The target was the chemotaxis protein CheY from Pseudomonas, or possibly one domain of it. The binder was a helical miniprotein of 92 residues.

Target sequence: MPNKALRILIADEQHFHRMKIERLFNALGYYRVAPVQSLEEMLTVVEYGCEPFDLVVINASMAGETLGLHGFLLDNPQVRHALVYNAQARRSPMPVAGQGKVQVSHAVLPDQVGILRLMAAIDPPCKDADQPWLTELYKSQMRLAVRRNCQF

Starting binder sequence: MISYSELLDFFRGLFRGRFFLYEMFREPAEKGSEKAKKGLKLFSKKGFKRFYESNMGFLEFLFKNGDVPEEDYERLSRSLESFYKFYLPLYR

Backbone model:
């Protein structure tokens, strides 16, 4: 069952990119998705926000070359997990990383399989040792959420 | 072509998500948080107007690019204005 309370930040300068990425999350049942359009906005939200984001999804090109993006995301307590995409587009490309707090992809945009895999790691199903009915409910809600296109 | 209903749902959620960012800073700032007051400079009422204008420009881009027919563009433009007018008075 998707944890609908997860707080997700999408950081990309292009409206069309943010639209595509939000729809990927909505298809999986994640609707607490907030958009930022600039590096300044992203830094403000992450640095001055009162609660951490569970996931920050950021286009590497938005950070420019002067921000140590990997270290910033890794060492920041306001970021629980991060996905950096389009990392090959940087002058100094970031190495691909498929595990850990900060994952890095060279893909120009995330795709459905990639987001599904990411969220399965961040938001794993509840353990069902004492509550096997929760496992069946989770499977049912996951199927419903994947087909659903709803903003809230 | 991009579906009218998909774009409407996208813009509705987008305005809600932008307002969420304002709310994240509003209450702590009212309680005296200097960090939250810095956040409000970007996610203020003035920033929300710029956000609205940027999204109107994006919708116009989609129309000129052939992704949205004229009838949908006109209806979505009115919807964006309605979302803006709905949230604007909720900003302090």
């Amino acid at each position: 069952m998707p944890n609908k309370a997860l707080r997700i930040l999408i950081a990309d300068e292009q409206h069309f990119h943010r639209m595509k990425i939000e729809r990927l999350f909505n298809a999986l049942g994640y609707y607490r998705v907030a958009p930022v359009q600039s590096l300044e906005e992203m830094l403000t939200v992450v640095e001055y926000g009162c609660e951490p984001f569970d996931l920050v999804v950021i286009n590497a090109s938005m950070a420019g070359e002067t921000l140590g993006l990997h270290g910033f995301l890794l060492d920041n307590p306001q970021v629980r997990h991060a996905l950096v995409y389009n990392a090959q587009a940087r002058r100094s490309p970031m190495p691909v990383a498929g595990q850990g707090k900060v994952q890095v992809s060279h893909a120009v945009l995330p795709d459905q399989v990639g987001i599904l895999r990411l969220m399965a790691a961040i938001d794993p199903p509840c353990k069902d040792a004492d509550q096997p009915w929760l496992t069946e409910l989770y499977k049912s809600q996951m199927r419903l959420a994947v087909r659903r296109n709803c903003q809230f | 072509m991009i579906s009218y209903s998909e774009l409407l749902d996208f813009f509705r959620g987008l305005f809600r998500g932008r307002f969420f960012l304002y709310e994240m800073f509003r209450e702590p700032a009212e309680k005296g948080s200097e960090k939250a007051k810095k956040g409000l400079k970007l996610f203020s009422k003035k920033g929300f107007k710029r956000f609205y204008e940027s999204n109107m420009g994006f919708l116009e881009f989609l129309f000129k690019n052939g992704d949205v027919p004229e009838e949908d563009y006109e209806r979505l433009s009115r919807s964006l204005e309605s979302f803006y007018k709905f949230y604007l008075p909720l900003y302090r």

The target's site comprised a helical stretch from H15 to N26, a strand region around A34 and P35, and a second helical stretch from E41 to Y48, with nearby loops. The binder's first helix lay across all three parts, its second faced the E41 to Y48 stretch, and its third met target H15 and F16. All structures and outcomes here were computed, and none was measured in a laboratory.

## Round 1: F25->R

The mutation F25->R was flagged for a large drop in predicted affinity. Binder F25, on the first helix, had rested against target Y48 and G49. With arginine, the complex could not be placed reliably, leaving no contacts to compare. A charged side chain was probably a poor substitute for a ring on this largely nonpolar patch. F25 was retained.

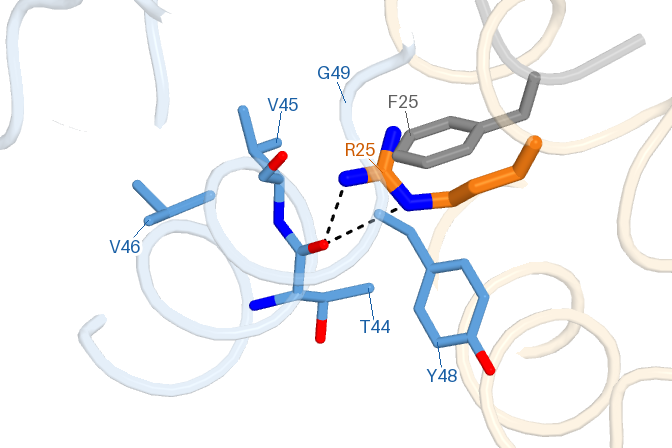
Close-up of F25->R near target V45, Y48 and G49, with the old side chain gray, the new one orange and target residues blue. Only one of the repeated predictions is pictured each time, with dashes for its possible hydrogen bonds; a bond that most other predictions lack is treated as absent in the text.

## Round 2: N55->H

In this binder, N55->H boosted predicted binding. The asparagine, on the third helix, had only grazed target H15, whereas histidine lay against it and formed a hydrogen bond. Binder F51 also reached target P35. An imidazole offers both a flat face and polar nitrogens, which may have suited the neighbouring histidine. The mutation was carried forward.

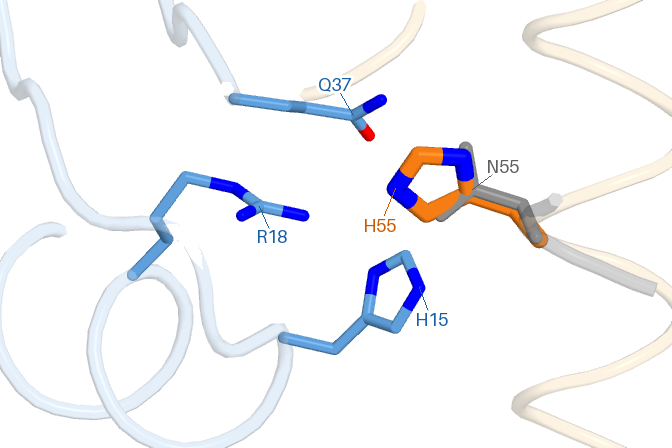
Close-up of N55->H with target H15, R18 and Q37.

## Round 3: F10->M

Carrying F10->M, the binder was predicted to bind better than the best design so far. On the first helix, phenylalanine had contacted target M19 and E22, while methionine contacted M19, K20 and R23. Binder I2, E6 and F11 gained packing against the same target helix, although binder M24 and F25 lost some farther along the site. The flexible methionine may have let the helices settle together more closely. It was kept.

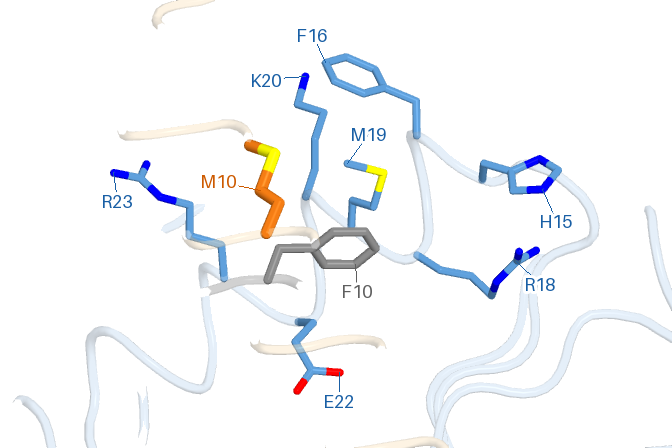
Close-up of F10->M with target M19, K20, E22 and R23.

## Round 4: K35->W

In terms of predicted binding, K35->W left the binder far inferior to the best design so far. This second-helix lysine had leaned on target Y48 and hydrogen-bonded to the backbone of target E47. Tryptophan preserved only the Y48 contact. Binder M24 regained target V45, but binder M10, R16 and L21 lost contacts with target K20, N26 and P35, respectively. These scattered changes suggested a shift of the whole binder in this background. K35 stayed.

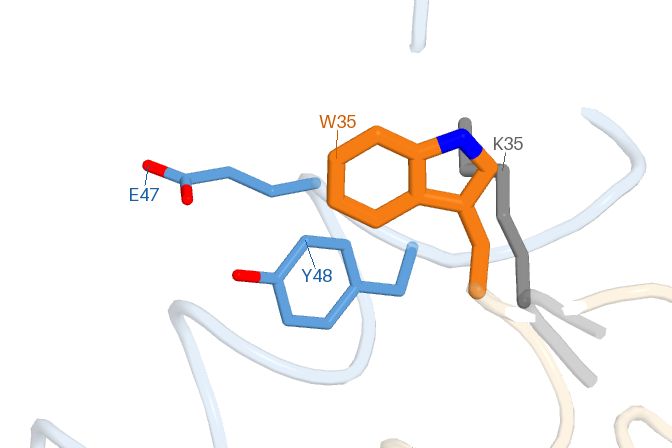
Close-up of K35->W with target E47 and Y48.

## Round 5: H55->N

The reversion H55->N registered as roughly flat in predicted affinity. Histidine had been resting on target H15, by now without the hydrogen bond, and asparagine hardly reached it. Binder R16 and L21 also lost packing. The advantage seen in round 2 therefore appeared to depend on context, and was no longer evident with M10 present. H55 remained in the design.

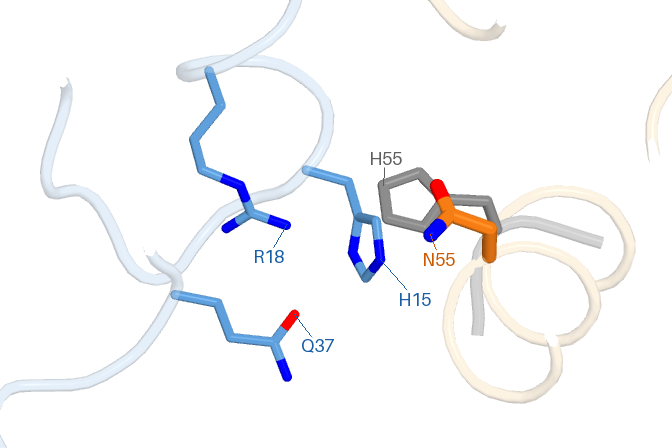
Close-up of H55->N with target H15, R18 and Q37.

## Round 6: L42->V

In this binder, L42->V did not appreciably alter predicted binding. Leucine, on the second helix, had touched target E41 and T44, and the shorter valine reached only T44. Neighbouring binder F43 gained contacts with target V36 and T44, perhaps compensating. The mutation was not adopted.

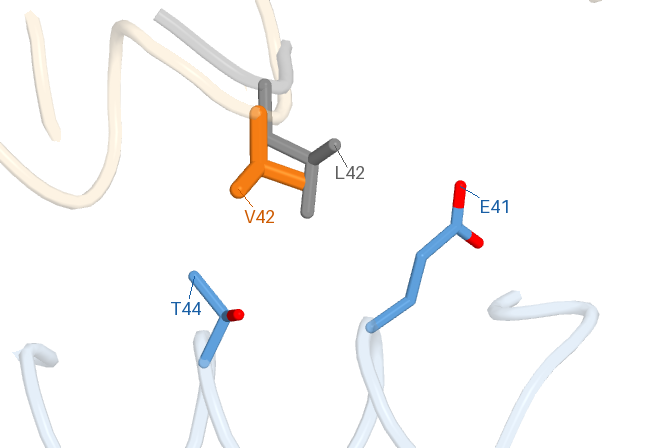
Close-up of L42->V with target E41 and T44.

## Round 7: R12->K

Carrying R12->K, the binder was expected to bind much like the best design so far. Neither side chain at this first-helix position made a lasting contact with the target, and the positive charge was conserved. Binder R16 lost its packing against target Y31 at no evident cost. R12 was left in place.

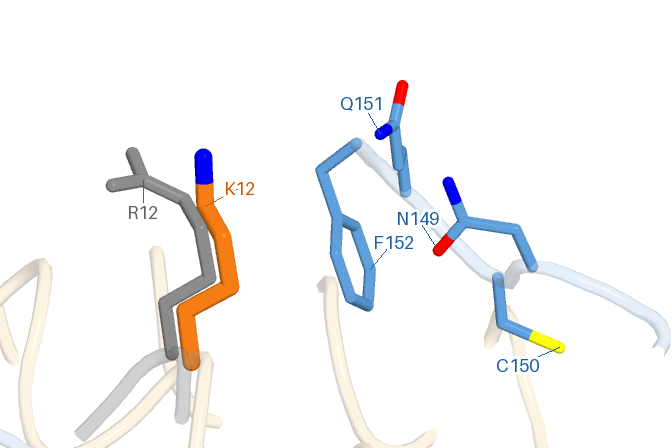
Close-up of R12->K with target N149 to F152.

## Round 8: S54->D

For binding the target, S54->D made the binder superior to the best design so far in the prediction. Serine and aspartate both hydrogen-bonded from the third helix to target H15, and binder R16 lost its contact with target Y31. No new contact accounted for the gain, but a carboxylate is a stronger acceptor than a hydroxyl and may have strengthened the existing bond. D54 was carried forward.

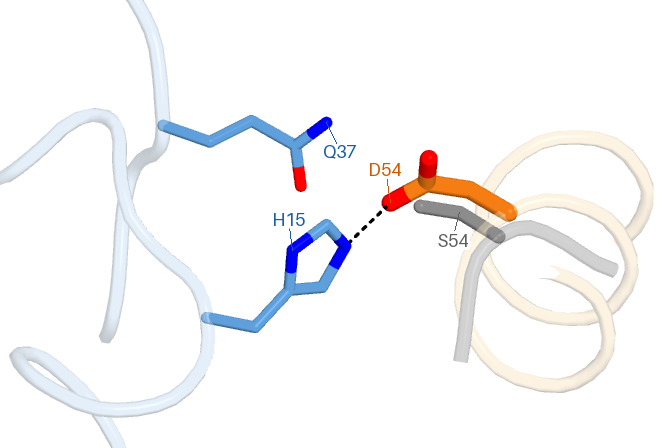
Close-up of S54->D with target H15 and Q37.

## Round 9: D9->L

With D9->L, computed affinity stayed about level. Aspartate, on the first helix, had only brushed target R23, while leucine packed against it. Nonpolar contact with a long, flexible arginine probably added little, and D9 was retained.

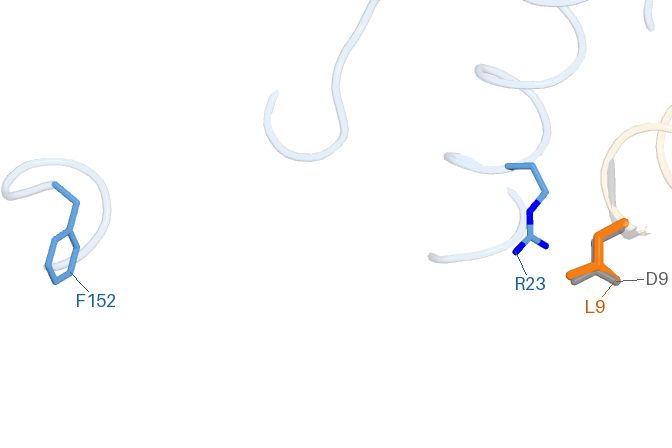
Close-up of D9->L with target R23 and F152.

## Round 10: F25->T

In this binder, F25->T reduced predicted binding. The phenylalanine ring had covered target V45, Y48 and G49, whereas the small threonine made no persistent contact. Together with round 1, this suggested that the position needed both bulk and nonpolar character. F25 was kept.

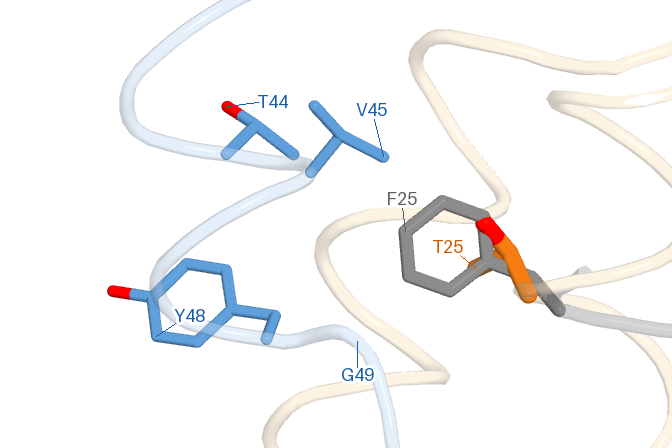
Close-up of F25->T with target V45, Y48 and G49.

## Round 11: F43->L

Carrying F43->L, the binder was predicted to outperform the best design so far. Phenylalanine, on the second helix, had touched target E41 and V45, yet leucine had no stable contact with the target. Binder R18 gained a hydrogen bond to the backbone of target P35, and binder M10 reached target F16, while binder F20 and L21 lost some packing on the strand. Any benefit seemed indirect, perhaps because removing the ring let the first helix reseat. L43 was adopted.

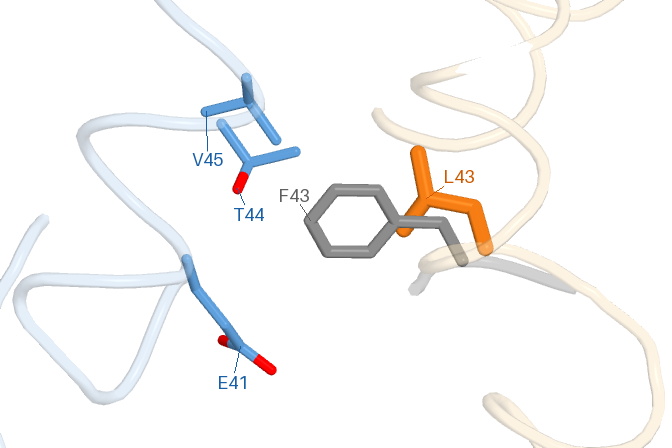
Close-up of F43->L with target E41, T44 and V45.

## Round 12: L42->M

In terms of modelled binding, L42->M put the binder on par with the best design so far. Methionine contacted target E41 and T44 just as leucine had, while binder M10 lost target F16. As with valine, the position appeared tolerant of different nonpolar shapes. L42 stayed.

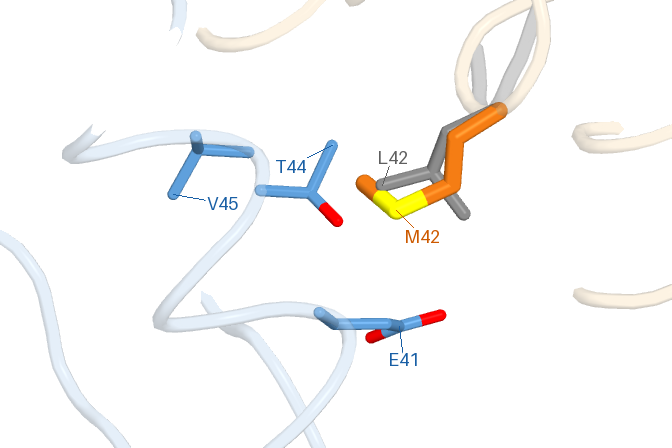
Close-up of L42->M with target E41 and T44.

## Round 13: D9->L

Retested with L43 present, D9->L left predicted affinity essentially flat. Aspartate now had no regular contact with the target, and leucine again lay against target R23. The added contact brought no clear benefit in either background, and the mutation was set aside.

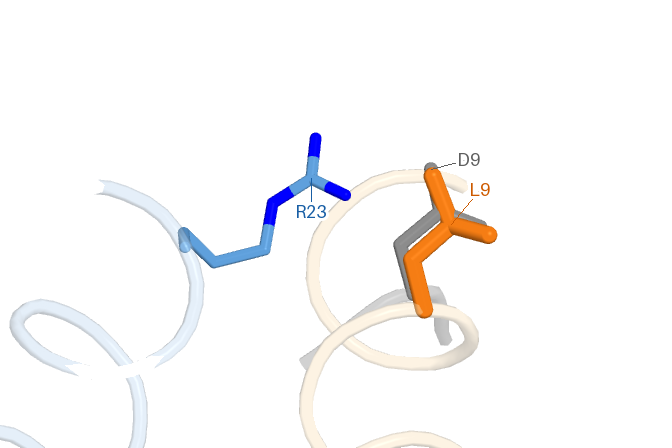
Close-up of D9->L with target R23.

## Round 14: R18->H

In this binder, R18->H made little difference to predicted binding. The binder's arginine, on the first helix, had formed a salt bridge with target E41 and a hydrogen bond to the backbone of target P35. Histidine lost both and only skimmed P35. Binder F20 regained target V33, and binder M10 lost target F16. The polar bonds may have barely repaid the cost of displacing water, which also cast doubt on the P35 bond as the source of the gain in round 11. The arginine was retained.

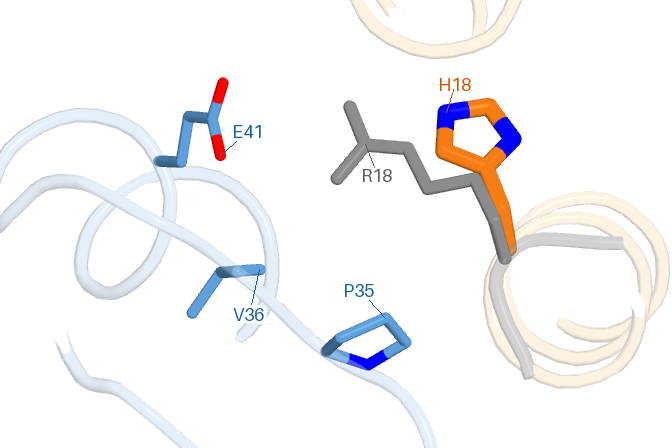
Close-up of R18->H with target P35, V36 and E41.

## Round 15: S5->D

Carrying S5->D, the binder was computed to bind about as well as the best design so far. Neither residue, near the start of the first helix, engaged the target, so the added charge presumably had little to act on. S5 was kept.

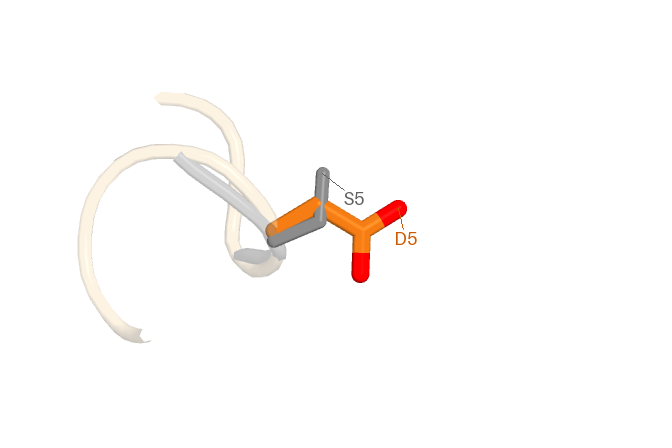
Close-up of S5->D, with no target residue near enough to be drawn.

## Round 16: K35->W

For predicted binding, K35->W this time left the binder level with the best design so far. Tryptophan again gave up the hydrogen bond to the backbone of target E47 and held target Y48, but it now also reached target N149. Binder M10 lost target F16. Since the hydrogen bond disappeared in both rounds, its loss alone could not explain round 4. The N149 contact, or the background containing D54 and L43, may have made the difference. K35 remained.

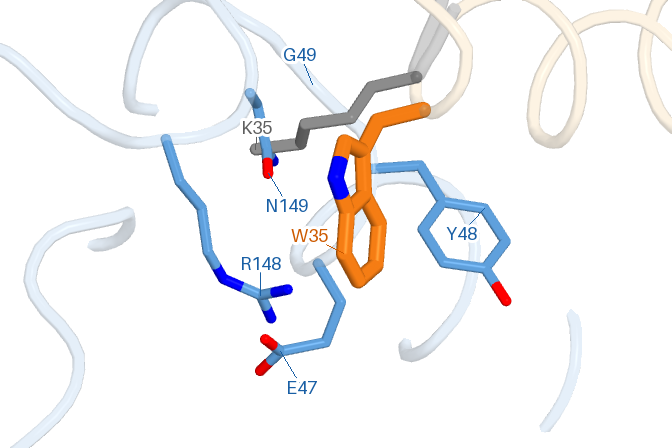
Close-up of K35->W with target E47, Y48 and N149.

## Round 17: F20->E

The mutation F20->E was flagged for a steep fall in predicted affinity. The first-helix phenylalanine had nestled against target R7, R32 and A34, whereas glutamate only grazed target Y31 and R32. Binder M10 and R16 also lost contacts, although binder L21 and F51 gained some. Despite the nearby arginines, an acid was no substitute, probably because this surface favoured a broad ring against their flat groups and nonpolar stems. F20 was retained.

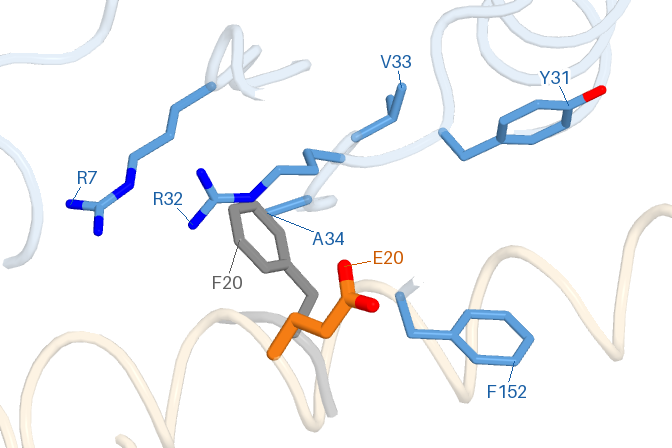
Close-up of F20->E with target R7, Y31, R32 and A34.

## Design requirements

The best design overall came from round 11 and carried F10->M, F43->L, S54->D and N55->H. It was predicted to bind far better than the starting design, with a confidently modelled interface.

Final binder sequence: MISYSELLDMFRGLFRGRFFLYEMFREPAEKGSEKAKKGLKLLSKKGFKRFYEDHMGFLEFLFKNGDVPEEDYERLSRSLESFYKFYLPLYR

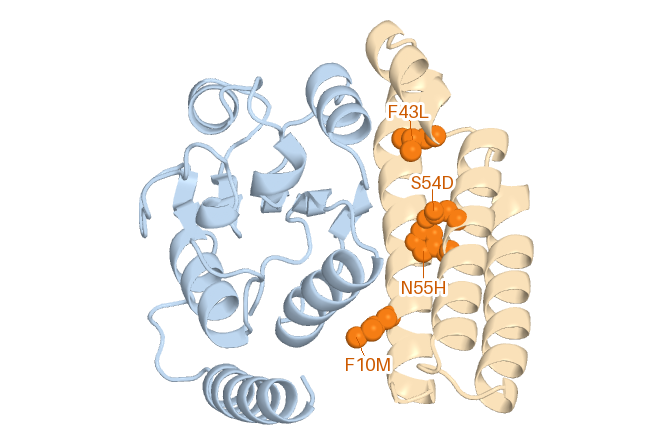
The whole final complex, with the target pale blue, the binder pale orange and the side chains that differ from the start shown as orange spheres.

The predictions favoured a largely nonpolar first helix anchored by two aromatic residues: binder F20 against target R7, R32 and A34, and binder F25 against target V45, Y48 and G49. They preferred methionine to phenylalanine at binder position 10, beside target M19, and leucine to phenylalanine at position 43. Binder L14, L21, M24 and F58 supplied further packing but were not varied. At target H15, the predictions favoured aspartate at binder position 54 and, less consistently, histidine at 55.

Binder positions 5, 9, 12, 18 and 42 tolerated the substitutions tried, and lysine was the safer choice at 35, where tryptophan never helped. The changes the predictions most clearly advised against were replacing the ring at binder position 20 with an acid, or the ring at 25 with a charged or small polar side chain.